# Designing a minibinder against a Metallosphaera methyltransferase

The binder covers a surface made of loops and the edges of helices and strands on a type 11 methyltransferase from Metallosphaera. Exposed hydrophobic side chains lie there among charged residues and accessible backbone groups. All structures and binding outcomes here come from computation, and none has been tested experimentally.

Target sequence: MPTYYPVKRMGITLDEQNFILKRLIQFKTEGDVLDIGSGNSLIPIQLSKAWNKKIIAADIWDEFPIELAKRNADEEKASVDFIRIERPNLKLPFPESSFSFIYSIMFVYNLRKNEREALFSEIHRVLKEGGSFLLVDPVIVRKERKELKGFTETLYREENALFYYLAKKVNRPS

Starting binder, 66 residues: MTLFERIVEQFREEAERKGGKEVDFTEILEDNGFDFDPDIATEEEKKFLRELLHEYRQILKEVRKQ

Backbone model:
């Protein structure tokens, strides 16, 4: 049986994870997908099954063991690959233009400004041109989304004290 | 009454008044003196925020069932 205990740093219950999952289903994409801040990995596991595609799940894995997340995926028969990323640089071990869609849920708000800037720069680098990033965090920190550079907003909404910010990668001016 | 309980009571009062529509979560916290800054937040402040988020969502769920 999968073990999806709530991760403290993520700060949401399983019911709340499922609520967010229902909102994410609409963002199905043709290309490769990266989940940043995967926690117990309920969301990337369920999305991999719903979209019938492999998803990469990245976290620092300080509060949920990566091996337990792997076991959850195996028990669900889901196609999820797991990677570890490290503070404070949060480098993503992928070439530029690797992913069509990246999302991060209840993870970025736990980071300091220099860490958020580093991560957003890495997200921009590994997204394909025209690829999208979805950020979901508490509404009280909604200003953090303004730290994304080289993105154009395509959707913004607030629900249940969360904001959902979807942005498309654009070329940075030189 | 603790600060936490006072904020939760305000969530409930506003949610009931609005018939289960979203209330301004951030404004209620700020009006009660809780200003969350992720760059300097302590672990205690982070825990406080997470617990308030949970209570707010439970209140909305309860009010919407009525």
């Amino acid at each position: 049986m999968p073990t999806y205990y709530p991760v403290k740093r993520m700060g949401i219950t399983l019911d709340e994870q499922n609520f967010i999952l229902k909102r994410l289903i609409q963002f199905k994409t043709e290309g490769d997908v990266l989940d940043i801040g995967s926690g117990n990995s309920l969301i990337p596991i369920q999305l991999s099954k719903a979209w019938n595609k492999k998803i990469i799940a990245a976290d620092i894995w300080d509060e949920f063991p990566i091996e337990l997340a792997k076991r959850n995926a195996d028990e669900e028969k889901a196609s999820v690959d797991f990677i570890r990323i490290e503070r404070p640089n949060l480098k993503l071990p992928f070439p530029e233009s690797s992913f069509s869609f990246i999302y991060s849920i209840m993870f970025v708000y736990n980071l300091r400004k220099n860490e958020r800037e580093a991560l957003f720069s890495e997200i921009h680098r590994v997204l394909k041109e025209g690829g999208s990033f979805l950020l979901v965090d508490p509404v009280i920190v909604r200003k953090e989304r303004k730290e994304l550079k080289g993105f154009t907003e395509t959707l913004y909404r607030e629900e249940n004290a969360l904001f959902y910010y979807l942005a498309k990668k654009v070329n940075r001016p030189s | 009454m603790t600060l936490f309980e006072r904020i939760v009571e305000q969530f409930r009062e506003e949610a009931e008044r609005k018939g289960g529509k979203e209330v301004d979560f951030t404004e209620i916290l700020e009006d009660n003196g809780f200003d969350f800054d992720p760059d300097i937040a302590t672990e205690e402040e982070k825990k406080f925020l997470r617990e308030l988020l949970h209570e707010y969502r439970q209140i909305l769920k309860e009010v919407r069932k009525q």

Initially, the binder's Phe25, Thr26, Leu29, Phe36 and Leu49 gather around a hydrophobic patch spanning the target's Tyr109 and Val139 to Val141. Its loop residue Asp39 pairs with target Arg116, while its third helix reaches target Lys8, Glu16 and Asn160.

Each round mutates the reference, meaning the best design so far, and is judged against it. Mutations always name binder residues.

## Round 1: Phe36→Tyr + Asp39→Asn + Ile40→Met

Computed binding goes down sharply with these three loop mutations. Tyr36 keeps the target's Ile140 and Val141 but loses Tyr109. Asn39 still hydrogen-bonds to target Arg116, but a neutral amide cannot preserve the salt bridge. Met40 makes no lasting contact, and the binder's Thr26 and Pro38 also lose interactions. Weaker packing and lost charge pairing may both contribute.

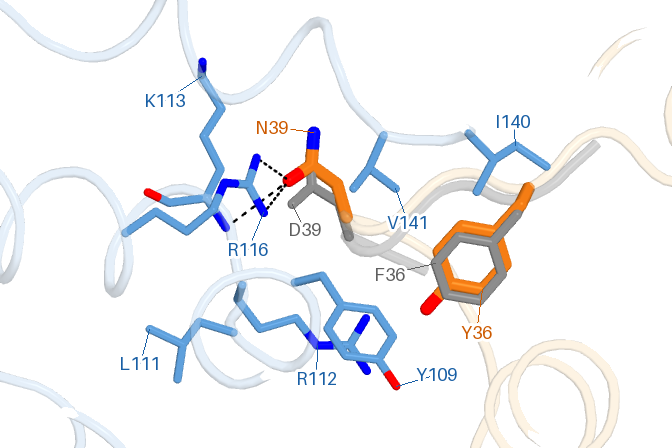
Asp39→Asn and Phe36→Tyr near target Tyr109, Arg116 and Ile140, with old side chains gray, new ones orange and target residues blue. Each close-up shows one of several predicted models, with close polar atoms joined by dashes; a bond that most other predictions lack is treated as absent in the text.

## Round 2: Pro38→Ile + Leu53→Trp

This pair is expected to hurt binding badly, and the model cannot place the binder reliably. In the reference, Pro38 touches target Val141, and Leu53 rests against target Pro138 and Ala161. Removing proline may loosen the loop, or tryptophan may be too bulky.

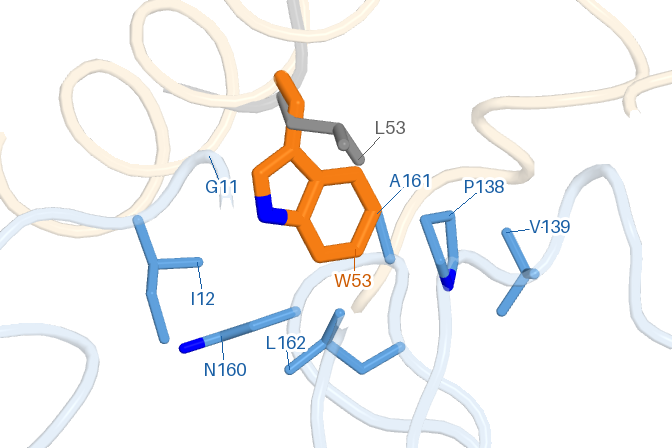
Leu53→Trp overlaid on the reference pose, near target Pro138 and Ala161.

## Round 3: Ile40→Lys + Lys46→Arg

Predicted affinity rises, and this variant becomes the reference. Loop position 40 only grazes target Arg112, before and after. In the third helix, Lys46 merely sat near that like-charged arginine. Arg46 remains near it, but also hydrogen-bonds to the backbone of target Tyr109 and leans on Asn110. The guanidinium group's reach plausibly helps, although the mutations are not tested separately. Binder His54 loses its hydrogen bond to target Glu16.

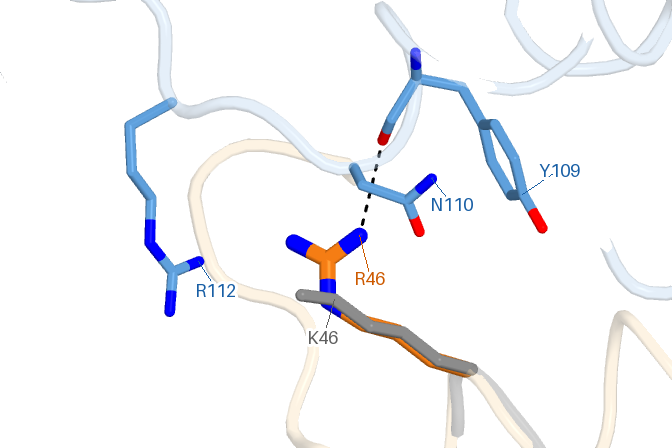
Lys46→Arg beside target Tyr109, Asn110 and Arg112.

## Round 4: Glu22→Gln + Pro38→Phe + Arg64→Met

The variant is predicted to bind far more weakly, with no dependable bound arrangement. The binder's Glu22 and Arg64 both formed hydrogen bonds with target Asn160, and methionine cannot replace arginine as a donor. Proline's ring also disappears from the loop again. Any of these changes could be responsible.

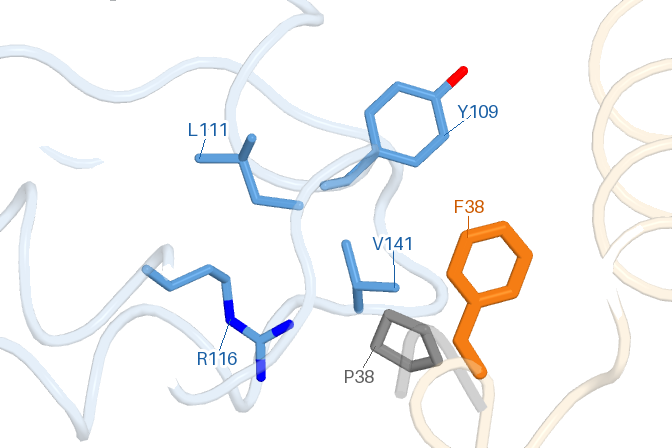
Pro38→Phe near target Tyr109, Arg116 and Val141.

## Round 5: Glu22→Asn + Arg50→His + Lys61→Glu

Here predicted affinity falls steeply. Asn22 loses the target's Glu159 and Asn160. His50 trades a hydrogen bond to the backbone of target Lys8 for one to Tyr109. Glu61 gives up the salt bridge with target Asp15, as expected when a base becomes an acid. The new bond apparently cannot offset these losses.

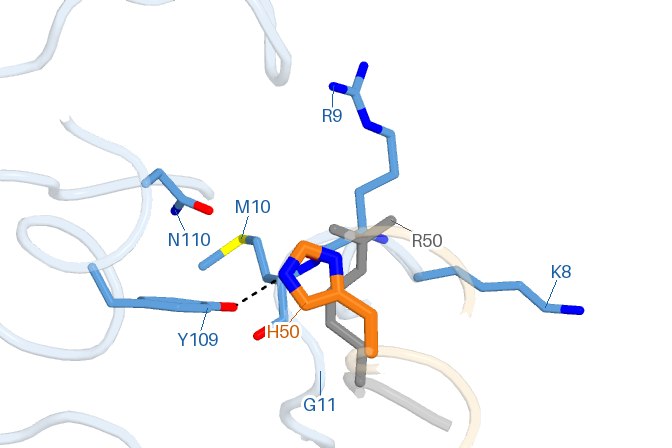
Arg50→His among target Lys8, Arg9, Gly11 and Tyr109.

## Round 6: Lys40→Ile + His54→Lys

These mutations are expected to reduce affinity greatly. Restoring Ile40 leaves the faint contact with target Arg112 unchanged. Lys54 engages more than histidine did, touching target Gly11 and Thr13 and bonding to the Met10 backbone, but binder Arg50 loses its bond to target Lys8. The contacts do not explain so large a drop.

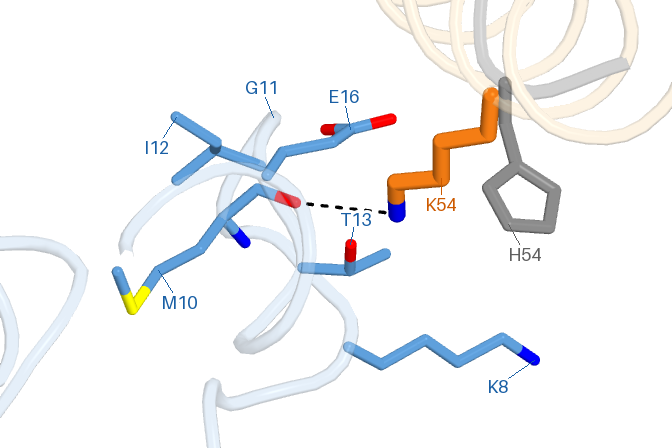
His54→Lys beside target Met10, Gly11 and Thr13.

## Round 7: Arg50→Glu + Gln58→Asn

Computed binding goes down, even though Glu50 forms a salt bridge with target Arg9 and a hydrogen bond to Tyr109. It abandons target Lys8, and the shorter Asn58 loses a slight contact with target Glu16. Elsewhere, the binder's Phe36 and His54 gain packing while Pro38 loses its backbone bond to target Arg112. A new salt bridge need not improve the whole interface.

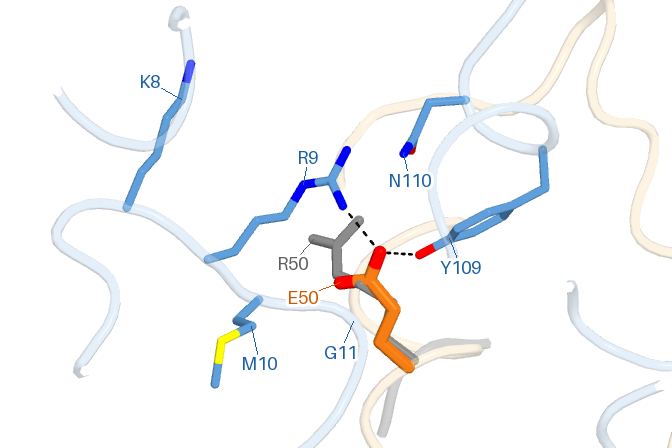
Arg50→Glu near target Lys8, Arg9 and Tyr109.

## Round 8: Asp39→Ala + His54→Phe

A large fall in predicted affinity follows, and the binder's placement becomes uncertain. Asp39 tied the loop to the target's Arg112, Lys113 and Arg116, whereas His54 only brushed target Thr13 and Glu16. Losing the carboxylate is the likelier cause, though it is not isolated.

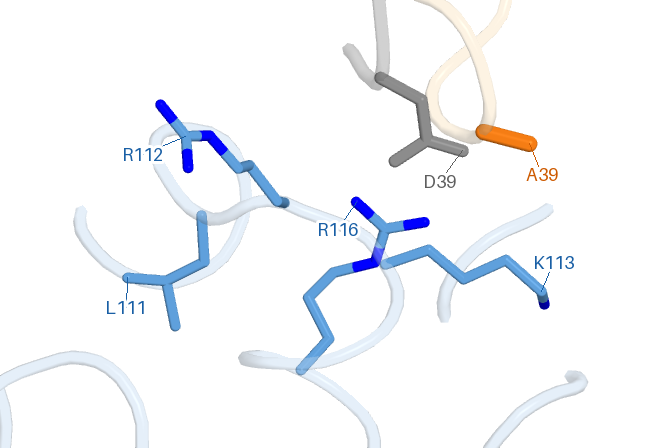
Asp39→Ala beside target Arg112, Lys113 and Arg116.

## Round 9: Ala41→Phe + Arg64→Lys

The binder is predicted to bind much more weakly, and no trustworthy complex emerges. Ala41 had little contact with target Arg112, while Arg64 hydrogen-bonded to target Asn160. A large ring might disturb the loop, or lysine might replace that bond poorly.

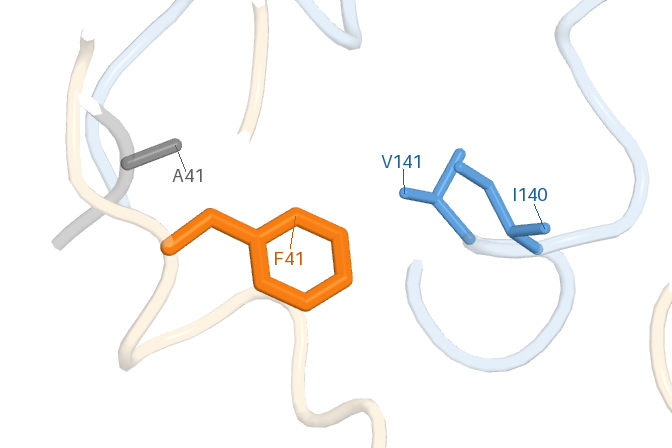
Ala41→Phe with target Ile140 and Val141.

## Round 10: Lys40→Arg + Leu60→Ala

This combination is expected to hurt binding. Arg40 loses even the glancing contact with target Arg112, and Ala60 no longer reaches target Asn160 as leucine did. Binder Arg50 also slips off target Arg9. Shortening this helix side chain may remove useful packing.

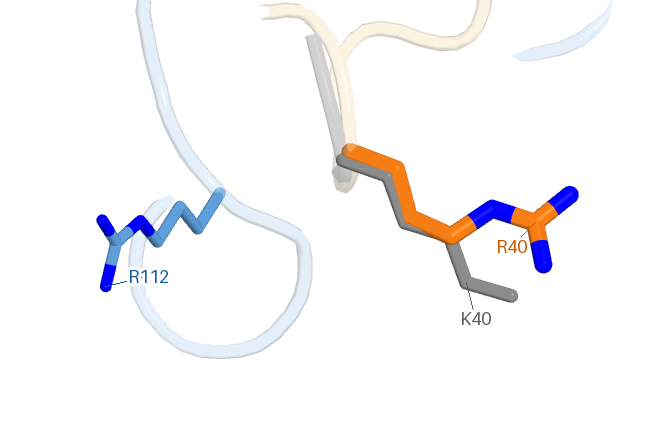
Lys40→Arg near target Arg112.

## Round 11: Glu22→Ser + Leu49→Tyr

Computed binding drops heavily, leaving the complex poorly defined. Leu49 sat against the target's Tyr109 and Ile140, where a larger, more polar ring may not fit. Serine may also be too short to maintain Glu22's hydrogen bond to the backbone of target Asn160.

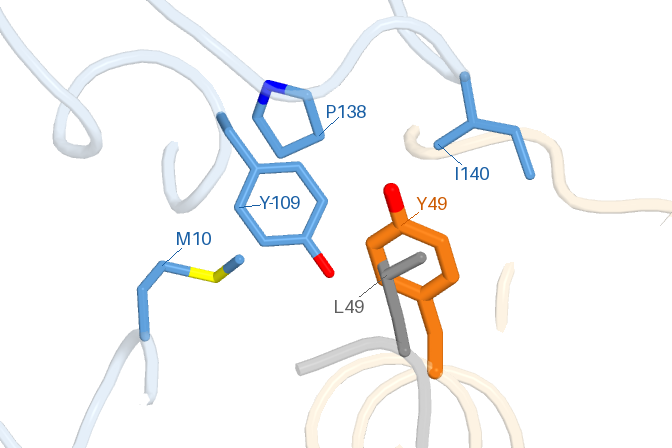
Leu49→Tyr near target Tyr109 and Ile140.

## Round 12: Glu22→Gln + Lys40→Glu

Predicted affinity falls a long way. Gln22 preserves the contacts with target Glu159 and Asn160, and Glu40 forms no salt bridge with target Arg112. Binder Phe25 loses target Val139, while Arg50 gains target Tyr109. Both mutations alter charge, but these modest rearrangements leave the outcome largely unexplained.

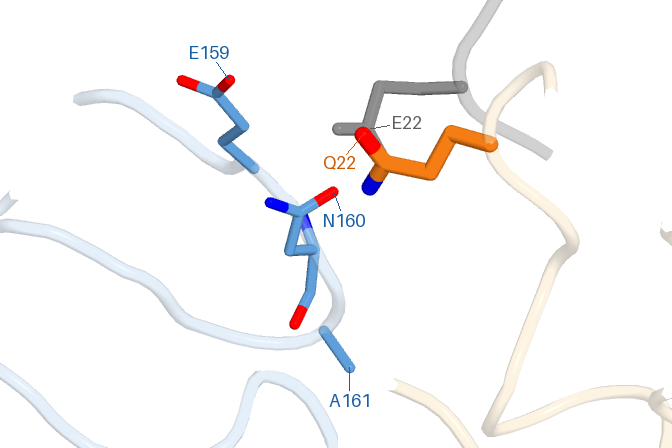
Glu22→Gln beside target Glu159, Asn160 and Ala161.

## Round 13: Glu22→Lys + Thr26→Leu + Leu60→Asn

Together these are expected to reduce affinity substantially. Lys22 leaves target Glu159 and Asn160 and only skims Glu158, while Asn60 also lets go of target Asn160. In the second helix, Leu26 adds target Val139 to its contact with Ile140, and binder Phe34 replaces Leu29 against that isoleucine. The losses around Asn160 may outweigh the added packing.

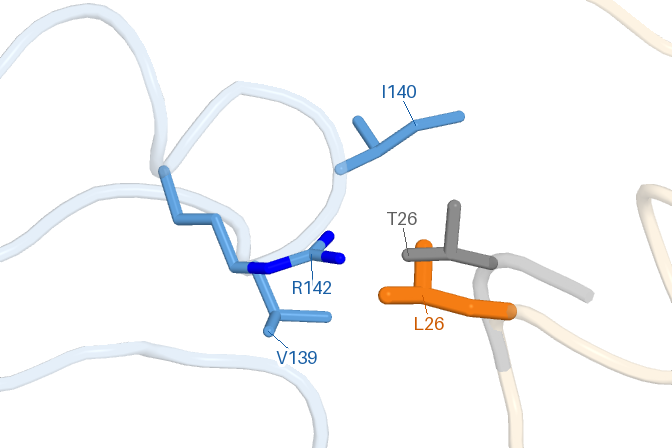
Thr26→Leu beside target Val139, Ile140 and Arg142.

## Round 14: Asp39→Lys + Tyr56→Glu

Much weaker binding is predicted, and the binder adopts a different pose. Neither new residue holds on to the target. Lysine brings positive charge to a position that faced target Lys113 and Arg116, and glutamate removes the ring that covered target Asn160 and Ala161. Either could dislodge the binder.

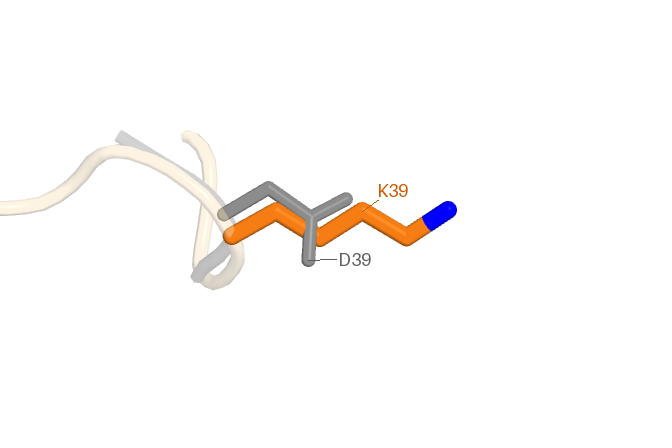
Asp39→Lys with the old binder overlaid on the new pose, where no target residue is close enough to draw.

## Round 15: Leu53→Phe + Arg57→Val + Arg64→Lys

With these third-helix mutations, computed binding goes down markedly and the pose is unreliable. Valine cannot reproduce Arg57's salt bridge to target Glu16 or its hydrogen bond to the Asn160 backbone. Phe53 may crowd target Pro138, and Lys64 alters another partner of target Asn160.

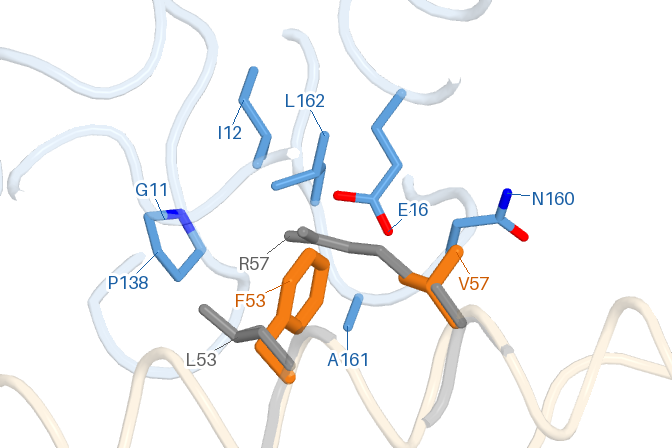
Arg57→Val and Leu53→Phe overlaid on the reference pose, near target Glu16, Pro138 and Asn160.

## Round 16: Thr26→Tyr + His54→Lys

The pair is expected to hurt binding severely, and the model finds no convincing placement. Tyrosine may be too large for threonine's place against target Ile140. Lysine at 54, which also featured in round 6, may suit the positively charged surroundings of target Lys8 poorly.

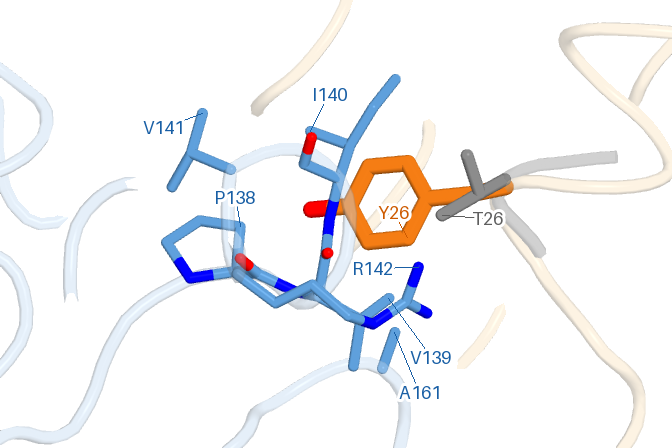
Thr26→Tyr overlaid on the reference pose, near target Val139, Ile140 and Arg142.

## Round 17: Glu22→Asp + His54→Phe + Arg57→Gln

This variant is predicted to bind more tightly and becomes the reference. Asp22 keeps glutamate's charge and its contacts with target Glu159 and Asn160. Where histidine hardly engaged, Phe54 lies against the target's Val7, Lys8, Ile12 and Thr13. Gln57 gives up the salt bridge to target Glu16, but touches Ile12 and hydrogen-bonds to the backbones of both Thr13 and Asn160.

The binder's Phe36, Gln58 and Lys61 gain packing, while Arg50 loses its bond to target Lys8. Better coverage of the target's N-terminal segment probably helps, although no single mutation can take the credit. Phe54's success in this company strengthens the suspicion that Asp39→Ala caused the drop in round 8.

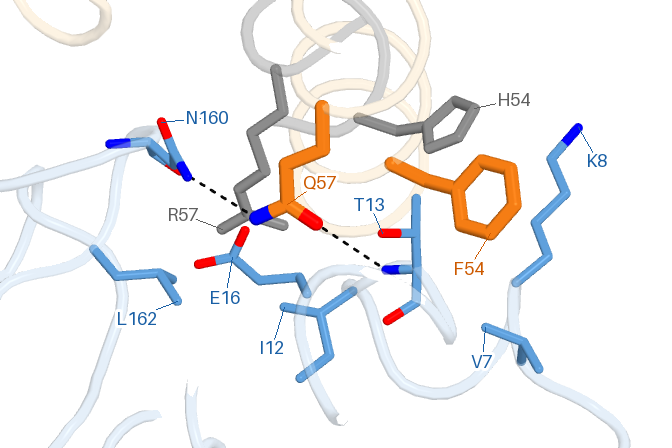
Arg57→Gln and His54→Phe near target Val7, Lys8, Ile12, Thr13 and Asn160.

## The resulting design

The round 17 variant is the best overall, carrying Glu22→Asp + Ile40→Lys + Lys46→Arg + His54→Phe + Arg57→Gln. Its interface is modelled with confidence, and its predicted binding is far stronger than that of the starting design.

Final sequence: MTLFERIVEQFREEAERKGGKDVDFTEILEDNGFDFDPDKATEEERKFLRELLFEYQQILKEVRKQ

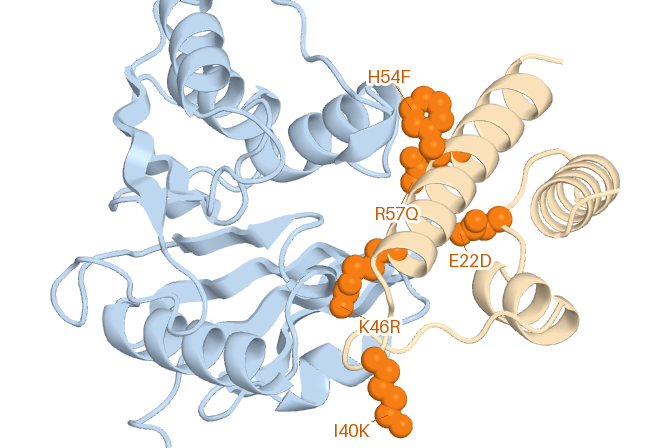
The final complex, with the target pale blue, the binder pale orange and side chains that differ from the start as orange spheres.

## What this target wants from a binder

The predictions favor close hydrophobic packing around target Tyr109 and Pro138 to Val141, supplied by the binder's Phe25, Thr26, Leu29, Phe36, Pro38, Leu49 and Leu53. They also favor an aromatic ring at binder position 54, against target Val7 and Ile12.

Around this core, they favor Asp39 facing target Arg116, Lys61 facing target Asp15, and hydrogen-bond donors that reach the target's backbone, as Arg46, Arg50 and Gln57 do. Target Asn160 is well served by an acid at binder position 22, packing from Tyr56 and Leu60, and a hydrogen bond from Arg64.

The computed results argue against larger aromatics at binder positions 26, 38, 41, 49 and 53, removing the acid at 22 or 39, lysine at 54, and replacing Leu60 with smaller residues. Because every round combines mutations, these preferences remain inferences about individual positions.